Biochemist: The target is a GIY-YIG domain-containing protein, with this sequence: MFIVYAIYNQKHGKMYIGQTSNLEERLRLHQEHVFQGYTSQFDGEWILIYSERALTRRSAIEREKQLKSYRGREFVKTHIPR

The starting binder is this nanobody: EVQLLESGGGLVQPGGSLRLSCAASGFLFRNYWMSWVRQAPGKGPEWVSGITNVNGITYYADSVKGRFTISRDNSKNTLYLQMNSLRAEDTAVYYCARIIFTPGDIRLDYRGQGTLVTVSS

Modelled complex:
């Protein structure tokens, strides 16, 4: 499964747009590194503001690129919590 | 302050069912993908299941697939785990966790005391 996502750091007013595959495997690989008290990560919390599935790796990469464009970023900004 | 409060654990016989709940507060619950993690006595944490911030996309570890169902109610800030066909190896403390996205990384964040599930004859 391929996911295209956008996260927002409210403290710094920054967006990050990315994509990932094999989400289930990544979560399994990180299970031994589960953090207690993660909110102590001081430089602001990243919030998931947008996500969508992509059918293929190629379409995920193309969609990521589209969302990083001027119009794509304007679309993503509409999902930022007030 | 982020709080996750697990409940619904107990003693149950093999083949039985339990429903776990996680009450969330101190953050915008609807903006976070959520997960269940369990820790059996003497073992490290094991990822069990995950759910996106929109209902309908769920993920399961192979060990629980077909037996457990994760769900959420964003209007109640609550995460659920329906556990059916329970086995002795499901005995663990179950924790509710946020899935945290950062640039280039995805991690699990859990805070609560957990809820103990014991499956025993």
């Amino acid at each position: 499964m391929f996911i295209v996502y956008a996260i927002y750091n409210q403290k710094h007013g920054k967006m990050y747009i990315g994509q990932t595959s094999n989400l289930e495997e990544r979560l399994r690989l990180h299970q031994e590194h589960v953090f207690q008290g993660y909110t102590s990560q001081f430089d602001g919390e990243w919030i998931l503001i947008y996500s969508e599935r992509a059918l293929t790796r190629r379409s995920a990469i193309e969609r990521e690129k589209q969302l990083k464009s001027y119009r794509g970023r304007e679309f993503v900004k509409t999902h930022i919590p007030r | 302050e982020v709080q996750l409060l697990e409940s619904g654990g107990g003693l149950v016989q093999p083949g039985g069912s339990l429903r776990l709940s996680c009450a969330a507060s101190g953050f915008l619950f609807r903006n976070y993908w959520m997960s269940w993690v369990r820790q059996a006595p003497g073992k490290g944490p094991e990822w069990v299941s995950g759910i996106t911030n929109v209902n309908g996309i769920t993920y399961y570890a192979d060990s629980v697939k077909g037996r457990f169902t994760i769900s959420r109610d964003n209007s109640k800030n609550t995460l659920y785990l329906q556990m059916n066909s329970l086995r002795a190896e499901d005995t663990a403390v179950y924790y509710c966790a946020r899935i945290i996205f950062t640039p280039g990384d995805i991690r699990l964040d859990y805070r609560g005391q957990g809820t103990l599930v014991t499956v025993s004859s």

Where do they meet?

Structural biologist: All structures and outcomes here are computed, not measured, and numbering runs sequentially along each chain. The nanobody covers a largely hydrophobic surface of strands and helices. Its Trp33 rests on target Ile3, Leu23 and Leu48, while Phe101 and Pro103 in CDR3 reach a patch including target Tyr5, Ile7, Tyr16 and Trp46. Binder Arg98 and Asp105 form salt bridges with target Glu45 and Arg26, respectively.

Biochemist: Each variant alters the best binder so far, the incumbent. What does Ile99→His in CDR3 do?

Structural biologist: It is predicted to be tolerated, without benefit, so the starting design stays. Isoleucine packs against target Leu27, which the more polar histidine only grazes. The pose shifts, and new hydrogen bonds to target Leu48 and Arg53 may offset lost packing on the helix.

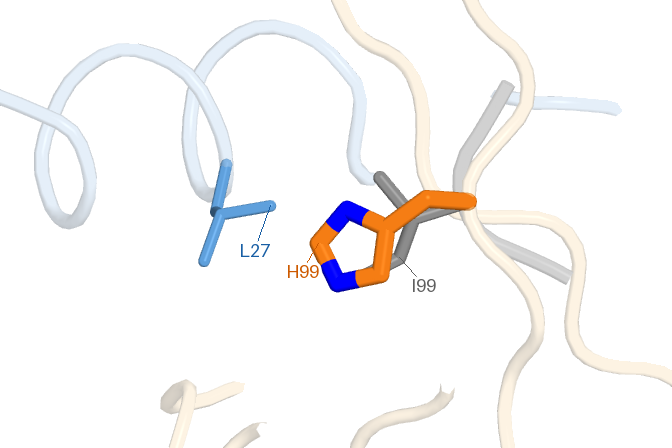
Ile99→His beside target Leu27, with the old side chain gray, the new one orange and the target blue. Dashes in these pictures mark polar contacts in a single prediction; some don't hold up in repeat predictions, and the text doesn't count them.

Biochemist: What about Asn31→His, Asn55→Gly and Gly104→Ser together?

Structural biologist: This variant is predicted to be advantageous and becomes the incumbent. In CDR1, Asn31 hardly reaches the target, whereas His31 packs against target Pro81 and hydrogen-bonds to the backbone of target Leu48. Binder position 55 has no stable contact either way, and Ser104 loses glycine's backbone bond to target Arg26. His31 looks the likeliest contributor, though this variant cannot separate the changes.

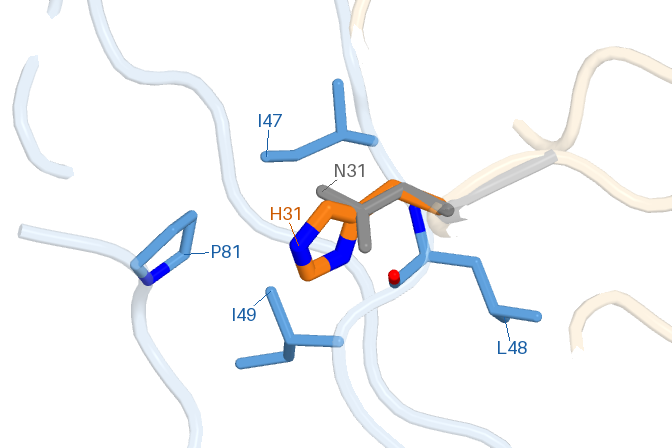
Asn31→His with target Ile47, Leu48, Ile49 and Pro81.

Biochemist: And Tyr59→Met, Ile99→Phe and Pro103→Leu?

Structural biologist: The combination is predicted to be damaging and is dropped. Met59 in CDR2 lacks tyrosine's contact with target Leu23, Phe99 keeps target Leu27, and Leu103 loses proline's contact with target Ile7. The pose also moves, and binder Thr102 leaves target Trp46, so blame is hard to assign.

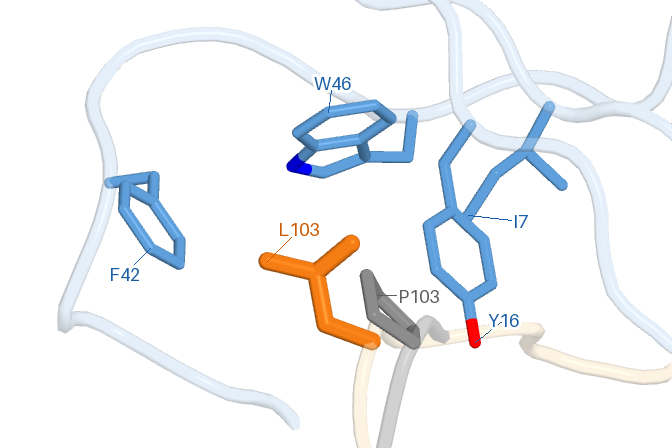
Pro103→Leu among target Ile7, Tyr16, Phe42 and Trp46.

Biochemist: How does Trp33→Phe in CDR1 fare?

Structural biologist: It is predicted to be advantageous, and it carries forward. Both rings touch target Ile3, Leu23, Leu48 and Ser51. Elsewhere, binder Asn53 gains a hydrogen bond to target Ser51, and the backbone of binder Pro45 gains one to target Gln31, although packing on target Val34 and Gly37 goes. The smaller ring may let its neighbours settle while still covering the hydrophobic patch.

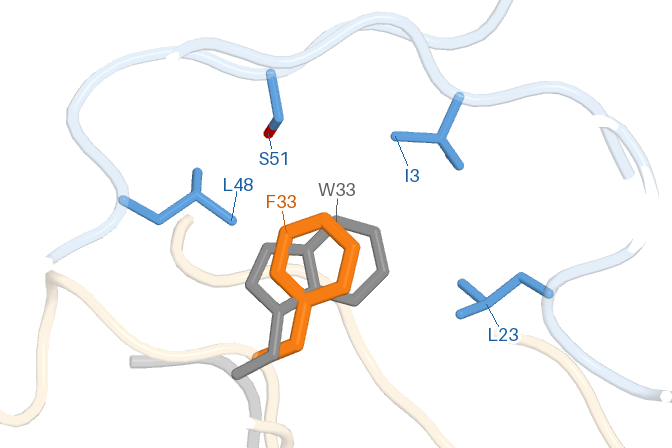
Trp33→Phe against target Ile3, Leu23, Leu48 and Ser51.

Biochemist: What of Leu28→Gln, Thr52→Val and Ile106→Phe?

Structural biologist: Together they are predicted to be damaging. Binder positions 28 and 52 have little contact before or after. In CDR3, Phe106 trades target Thr20 for Leu27 and Val34. Despite new contacts with target His30 and Tyr16, the framework's hydrogen bonds to target Gln31 vanish and binder Phe33 leaves target Leu23, perhaps because the added bulk displaces them.

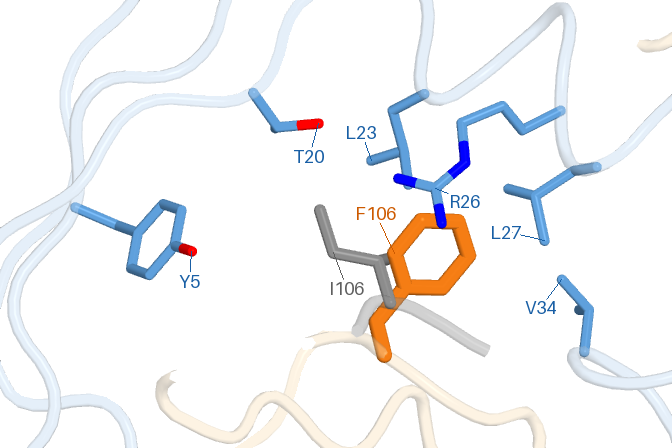
Ile106→Phe near target Thr20, Leu23, Arg26, Leu27 and Val34.

Biochemist: Suppose the changes are Tyr32→Arg, Arg98→Tyr and Ile106→Gln.

Structural biologist: That is predicted to be severely damaging, and no reliable pose emerges. In the incumbent, Tyr32 hydrogen-bonds to target Glu45, Arg98 pairs with the same carboxylate, and Ile106 lies against target Thr20, Leu23 and Arg26. Disturbing both regions plausibly costs too much, but the new contacts are unknown.

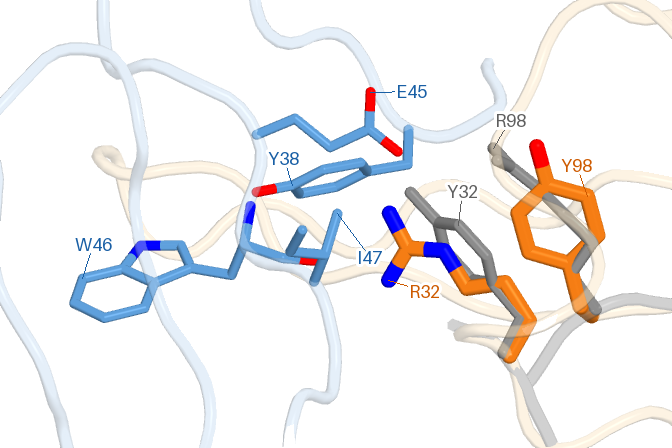
Tyr32→Arg and Arg98→Tyr laid onto the incumbent's pose, near target Tyr38, Glu45, Trp46 and Ile47.

Biochemist: What does Pro103→Met do alone?

Structural biologist: It is predicted to be damaging. Methionine keeps target Tyr16 and Trp46 but loses Ile7, and binder Thr102 comes off target Trp46. Proline's compact ring restricts the backbone, and may shape this loop in a way a flexible hydrophobic chain cannot.

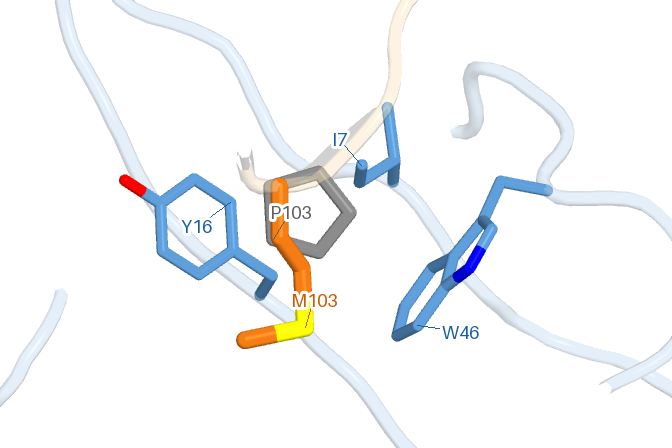
Pro103→Met with target Ile7, Tyr16 and Trp46.

Biochemist: And Thr102→Gly with Ile106→Tyr?

Structural biologist: This pair is predicted to be very damaging, leaving no trustworthy pose. Glycine removes the side chain that rests on target Trp46, while tyrosine puts a large ring where isoleucine meets target Thr20, Leu23 and Arg26. A looser loop, crowding, or both could be responsible.

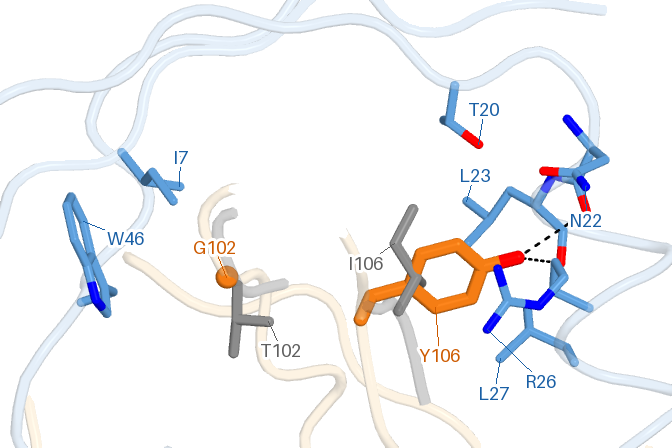
Ile106→Tyr and Thr102→Gly with target Thr20, Leu23, Arg26 and Trp46.

Biochemist: How about Arg107→Tyr in CDR3?

Structural biologist: The change is predicted to be tolerated, with the incumbent staying in place. Arginine has no consistent target partner here. Tyrosine packs against target Tyr38, but that aromatic contact brings no clear gain.

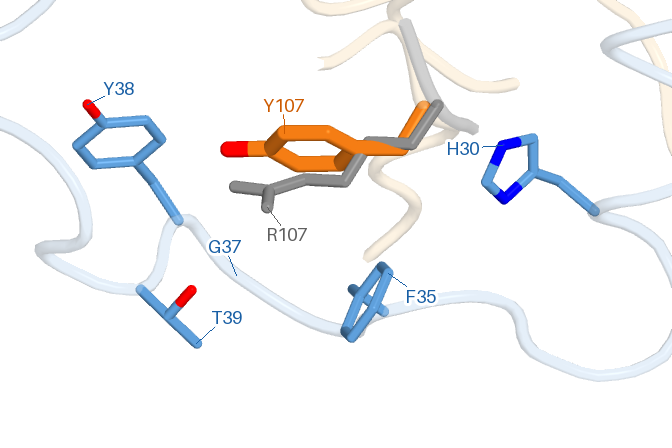
Arg107→Tyr near target His30, Phe35 and Tyr38.

Biochemist: And a small residue there, Arg107→Ser?

Structural biologist: Serine is also predicted to be tolerated, about level with the incumbent, and is not kept. It picks up a contact with target Val34 that arginine lacks. With such different side chains faring alike, this position probably contributes little.

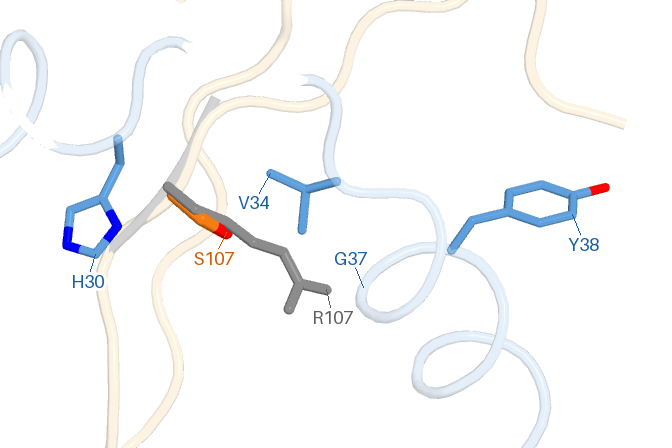
Arg107→Ser near target His30, Val34, Gly37 and Tyr38.

Biochemist: What happens with Pro103→Leu, Arg107→Trp and Leu108→Ser?

Structural biologist: The variant is predicted to be strongly damaging. Trp107 gains packing on target His33, Phe35 and Tyr38, and Ser108 makes backbone hydrogen bonds with target His33 and Phe35. However, binder position 108 loses target Leu27, position 103 loses target Ile7, and Thr102 leaves target Trp46. The framework's bonds to target Gln31 go too. The new contacts apparently cannot replace the old.

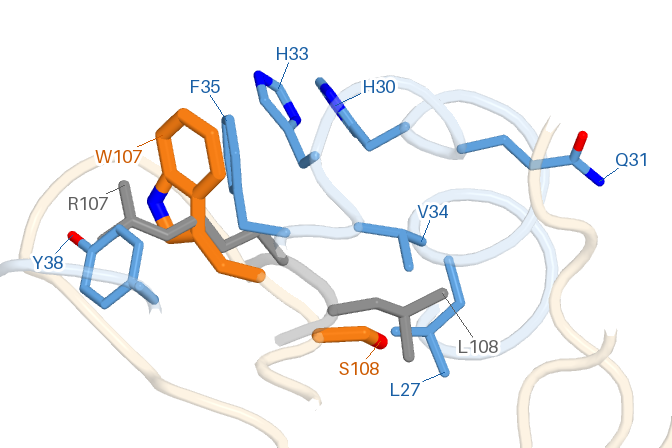
Leu108→Ser and Arg107→Trp with target Leu27, His33, Val34, Phe35 and Tyr38.

Biochemist: Back in CDR1, what about His31→Leu?

Structural biologist: Leucine is predicted to be damaging. It loses histidine's hydrogen bonds to the backbone of target Leu48 and only brushes target Ile47 and Pro81. Binder Tyr32 and Phe101 also lose their packing on that strand. An exposed backbone seems to need a polar partner, which leucine's side chain cannot be.

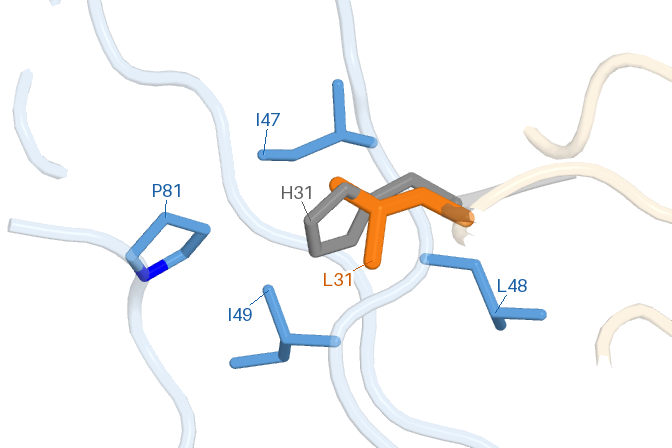
His31→Leu beside target Ile47, Leu48, Ile49 and Pro81.

Biochemist: Take Tyr59→Trp, Pro103→Tyr and Ile106→Asp.

Structural biologist: These are predicted to be highly damaging together, and the binder cannot be placed with confidence. The original residues all meet hydrophobic groups, including target Met1, Ile7 and Leu23. Larger rings may not fit, and burying aspartate's charge is generally costly, but no single cause can be identified.

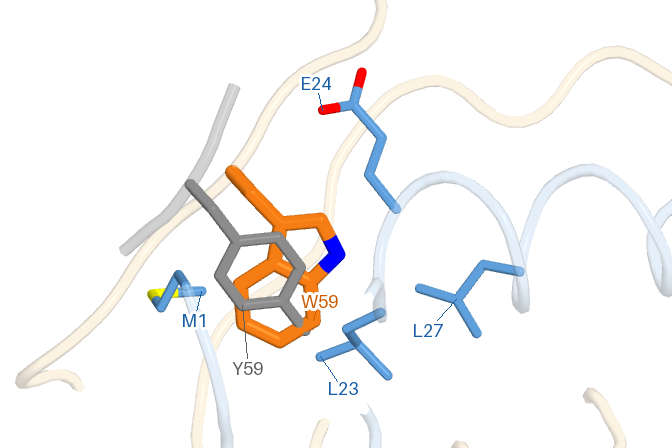
Tyr59→Trp with target Met1, Leu23, Glu24 and Leu27.

Biochemist: What does removing a hydroxyl through Tyr32→Phe do?

Structural biologist: It is predicted to be tolerated but no improvement, so tyrosine stays. The hydrogen bond to target Glu45 disappears, as does binder Pro45's bond to target Gln31, yet the ring packs against target Glu45 and Ile47. That suggests the hydroxyl is dispensable.

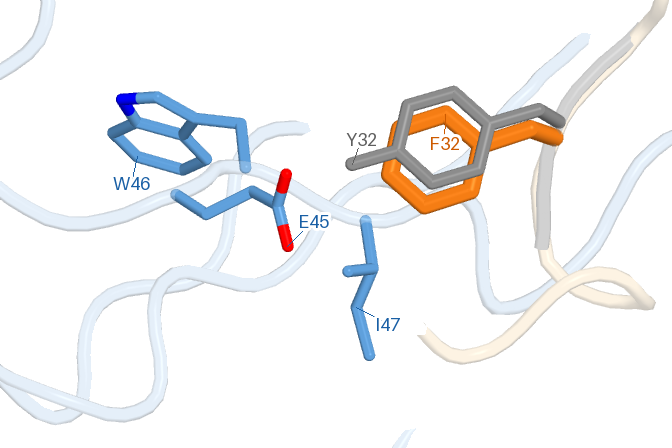
Tyr32→Phe beside target Glu45, Trp46 and Ile47.

Biochemist: And His31→Ile, Ile106→Tyr and Tyr110→Trp?

Structural biologist: This set is predicted to be severely damaging, with no dependable pose to inspect. It replaces the histidine bonded to target Leu48, the isoleucine lying on target Leu23 and its neighbours, and the tyrosine bonded to the backbone of target Gln31. Any of these could matter.

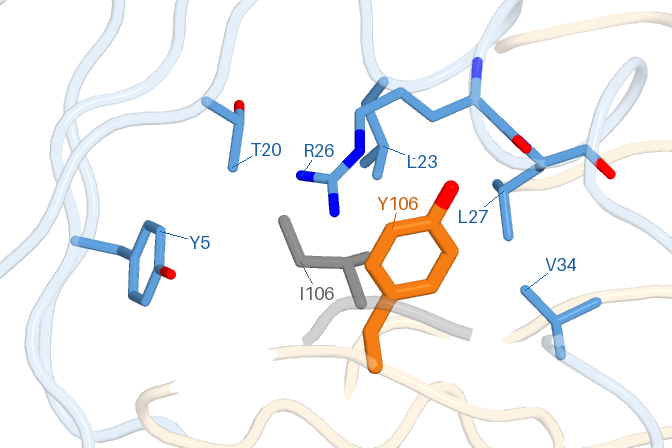
Ile106→Tyr among target Tyr5, Thr20, Leu23, Arg26 and Leu27.

Biochemist: How does the polar change His31→Thr compare?

Structural biologist: Threonine is predicted to be damaging. It merely skims target Leu48, without histidine's hydrogen bonds or its packing on target Ile47 and Pro81. Binder Tyr32 and Phe101 again lose strand contacts, and Asn53 loses its bond to target Ser51. Polarity alone seems insufficient, so histidine's reach and flat ring probably count too.

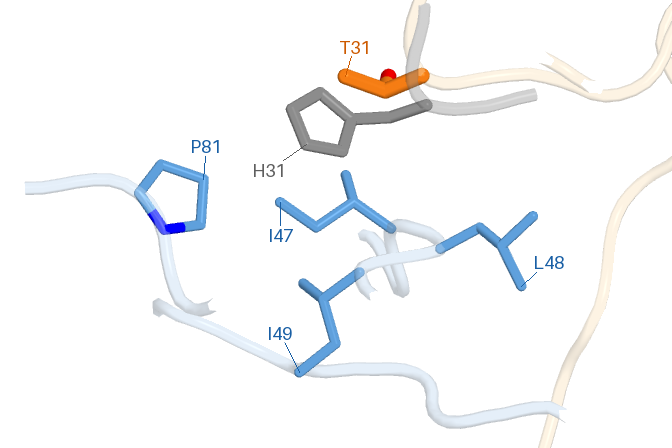
His31→Thr beside target Ile47, Leu48, Ile49 and Pro81.

Biochemist: What about Pro103→Asp?

Structural biologist: That change is predicted to be damaging. Aspartate retains target Tyr16 and Trp46 but loses Ile7, just as leucine and methionine do. The shared loss points to proline's shape more than to the added charge.

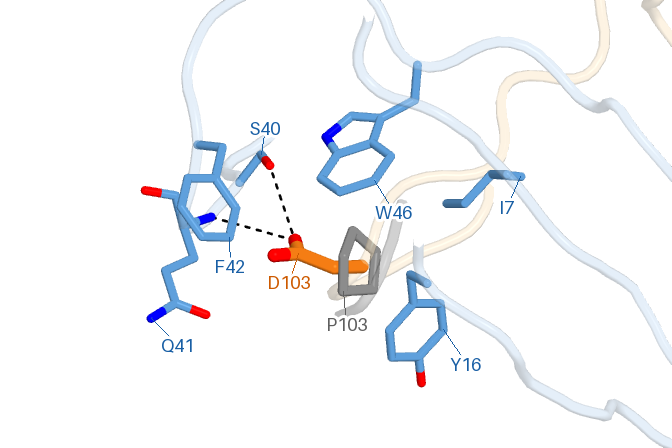
Pro103→Asp among target Ile7, Tyr16, Phe42 and Trp46.

Biochemist: And Thr52→Ser in CDR2 with Ile100→Ser in CDR3?

Structural biologist: The pair is predicted to be advantageous and gives a new incumbent. Neither old residue has a lasting target contact at this stage, and the serines only graze target Ser51 and Tyr38, respectively. Elsewhere, binder Tyr32 gains packing on target Glu45, binder Gln39 on target Phe35, and binder Ile57 on target Ile3, which binder Phe33 releases. Smaller side chains may allow closer seating, but their own contacts do not explain the gain.

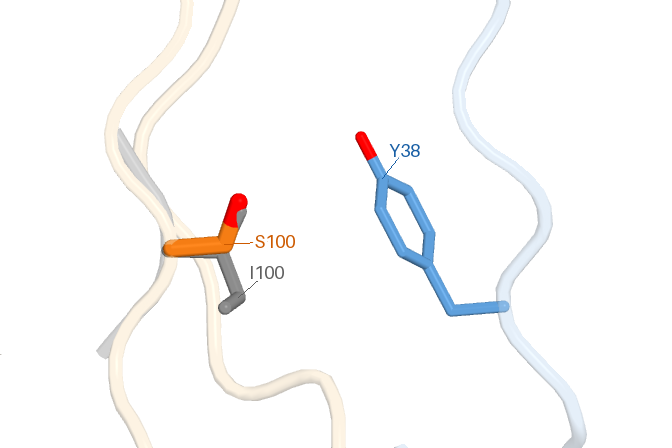
Ile100→Ser beside target Tyr38.

Biochemist: Which design is best overall?

Structural biologist: The one carrying Asn31→His, Trp33→Phe, Thr52→Ser, Asn55→Gly, Ile100→Ser and Gly104→Ser. It is predicted to be far better than the start, with a confidently modelled interface. Its sequence is: EVQLLESGGGLVQPGGSLRLSCAASGFLFRHYFMSWVRQAPGKGPEWVSGISNVGGITYYADSVKGRFTISRDNSKNTLYLQMNSLRAEDTAVYYCARISFTPSDIRLDYRGQGTLVTVSS

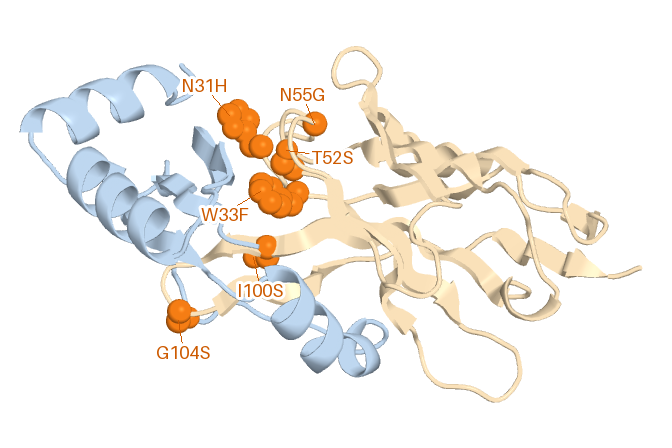
The whole final complex, with the target pale blue, the binder pale orange and side chains that differ from the start as orange spheres.

Biochemist: So what does this target want from a binder?

Structural biologist: The predictions most clearly favor three binder residues. His31 offers a polar ring to the backbone of target Leu48 and to Pro81. Phe33 suits the patch around target Leu23 and Leu48 better than tryptophan does. Pro103 fits against target Ile7, Tyr16 and Trp46. Binder position 32 accepts tyrosine or phenylalanine, position 107 is permissive, and serines at 52 and 100 are favored as a pair.

Less certainly, since the evidence comes from combined changes, they favor keeping binder Arg98 opposite target Glu45, Thr102 on target Trp46, Tyr59 and Leu108 against the target helix, and the aliphatic Ile106. The framework's backbone bonds to target Gln31 also appear worth preserving.

They disfavor leucine or threonine at binder position 31, replacing Pro103, and combinations that put an aromatic or polar residue at 106. Extra contacts at the rim are not predicted to help when the central packing is lost.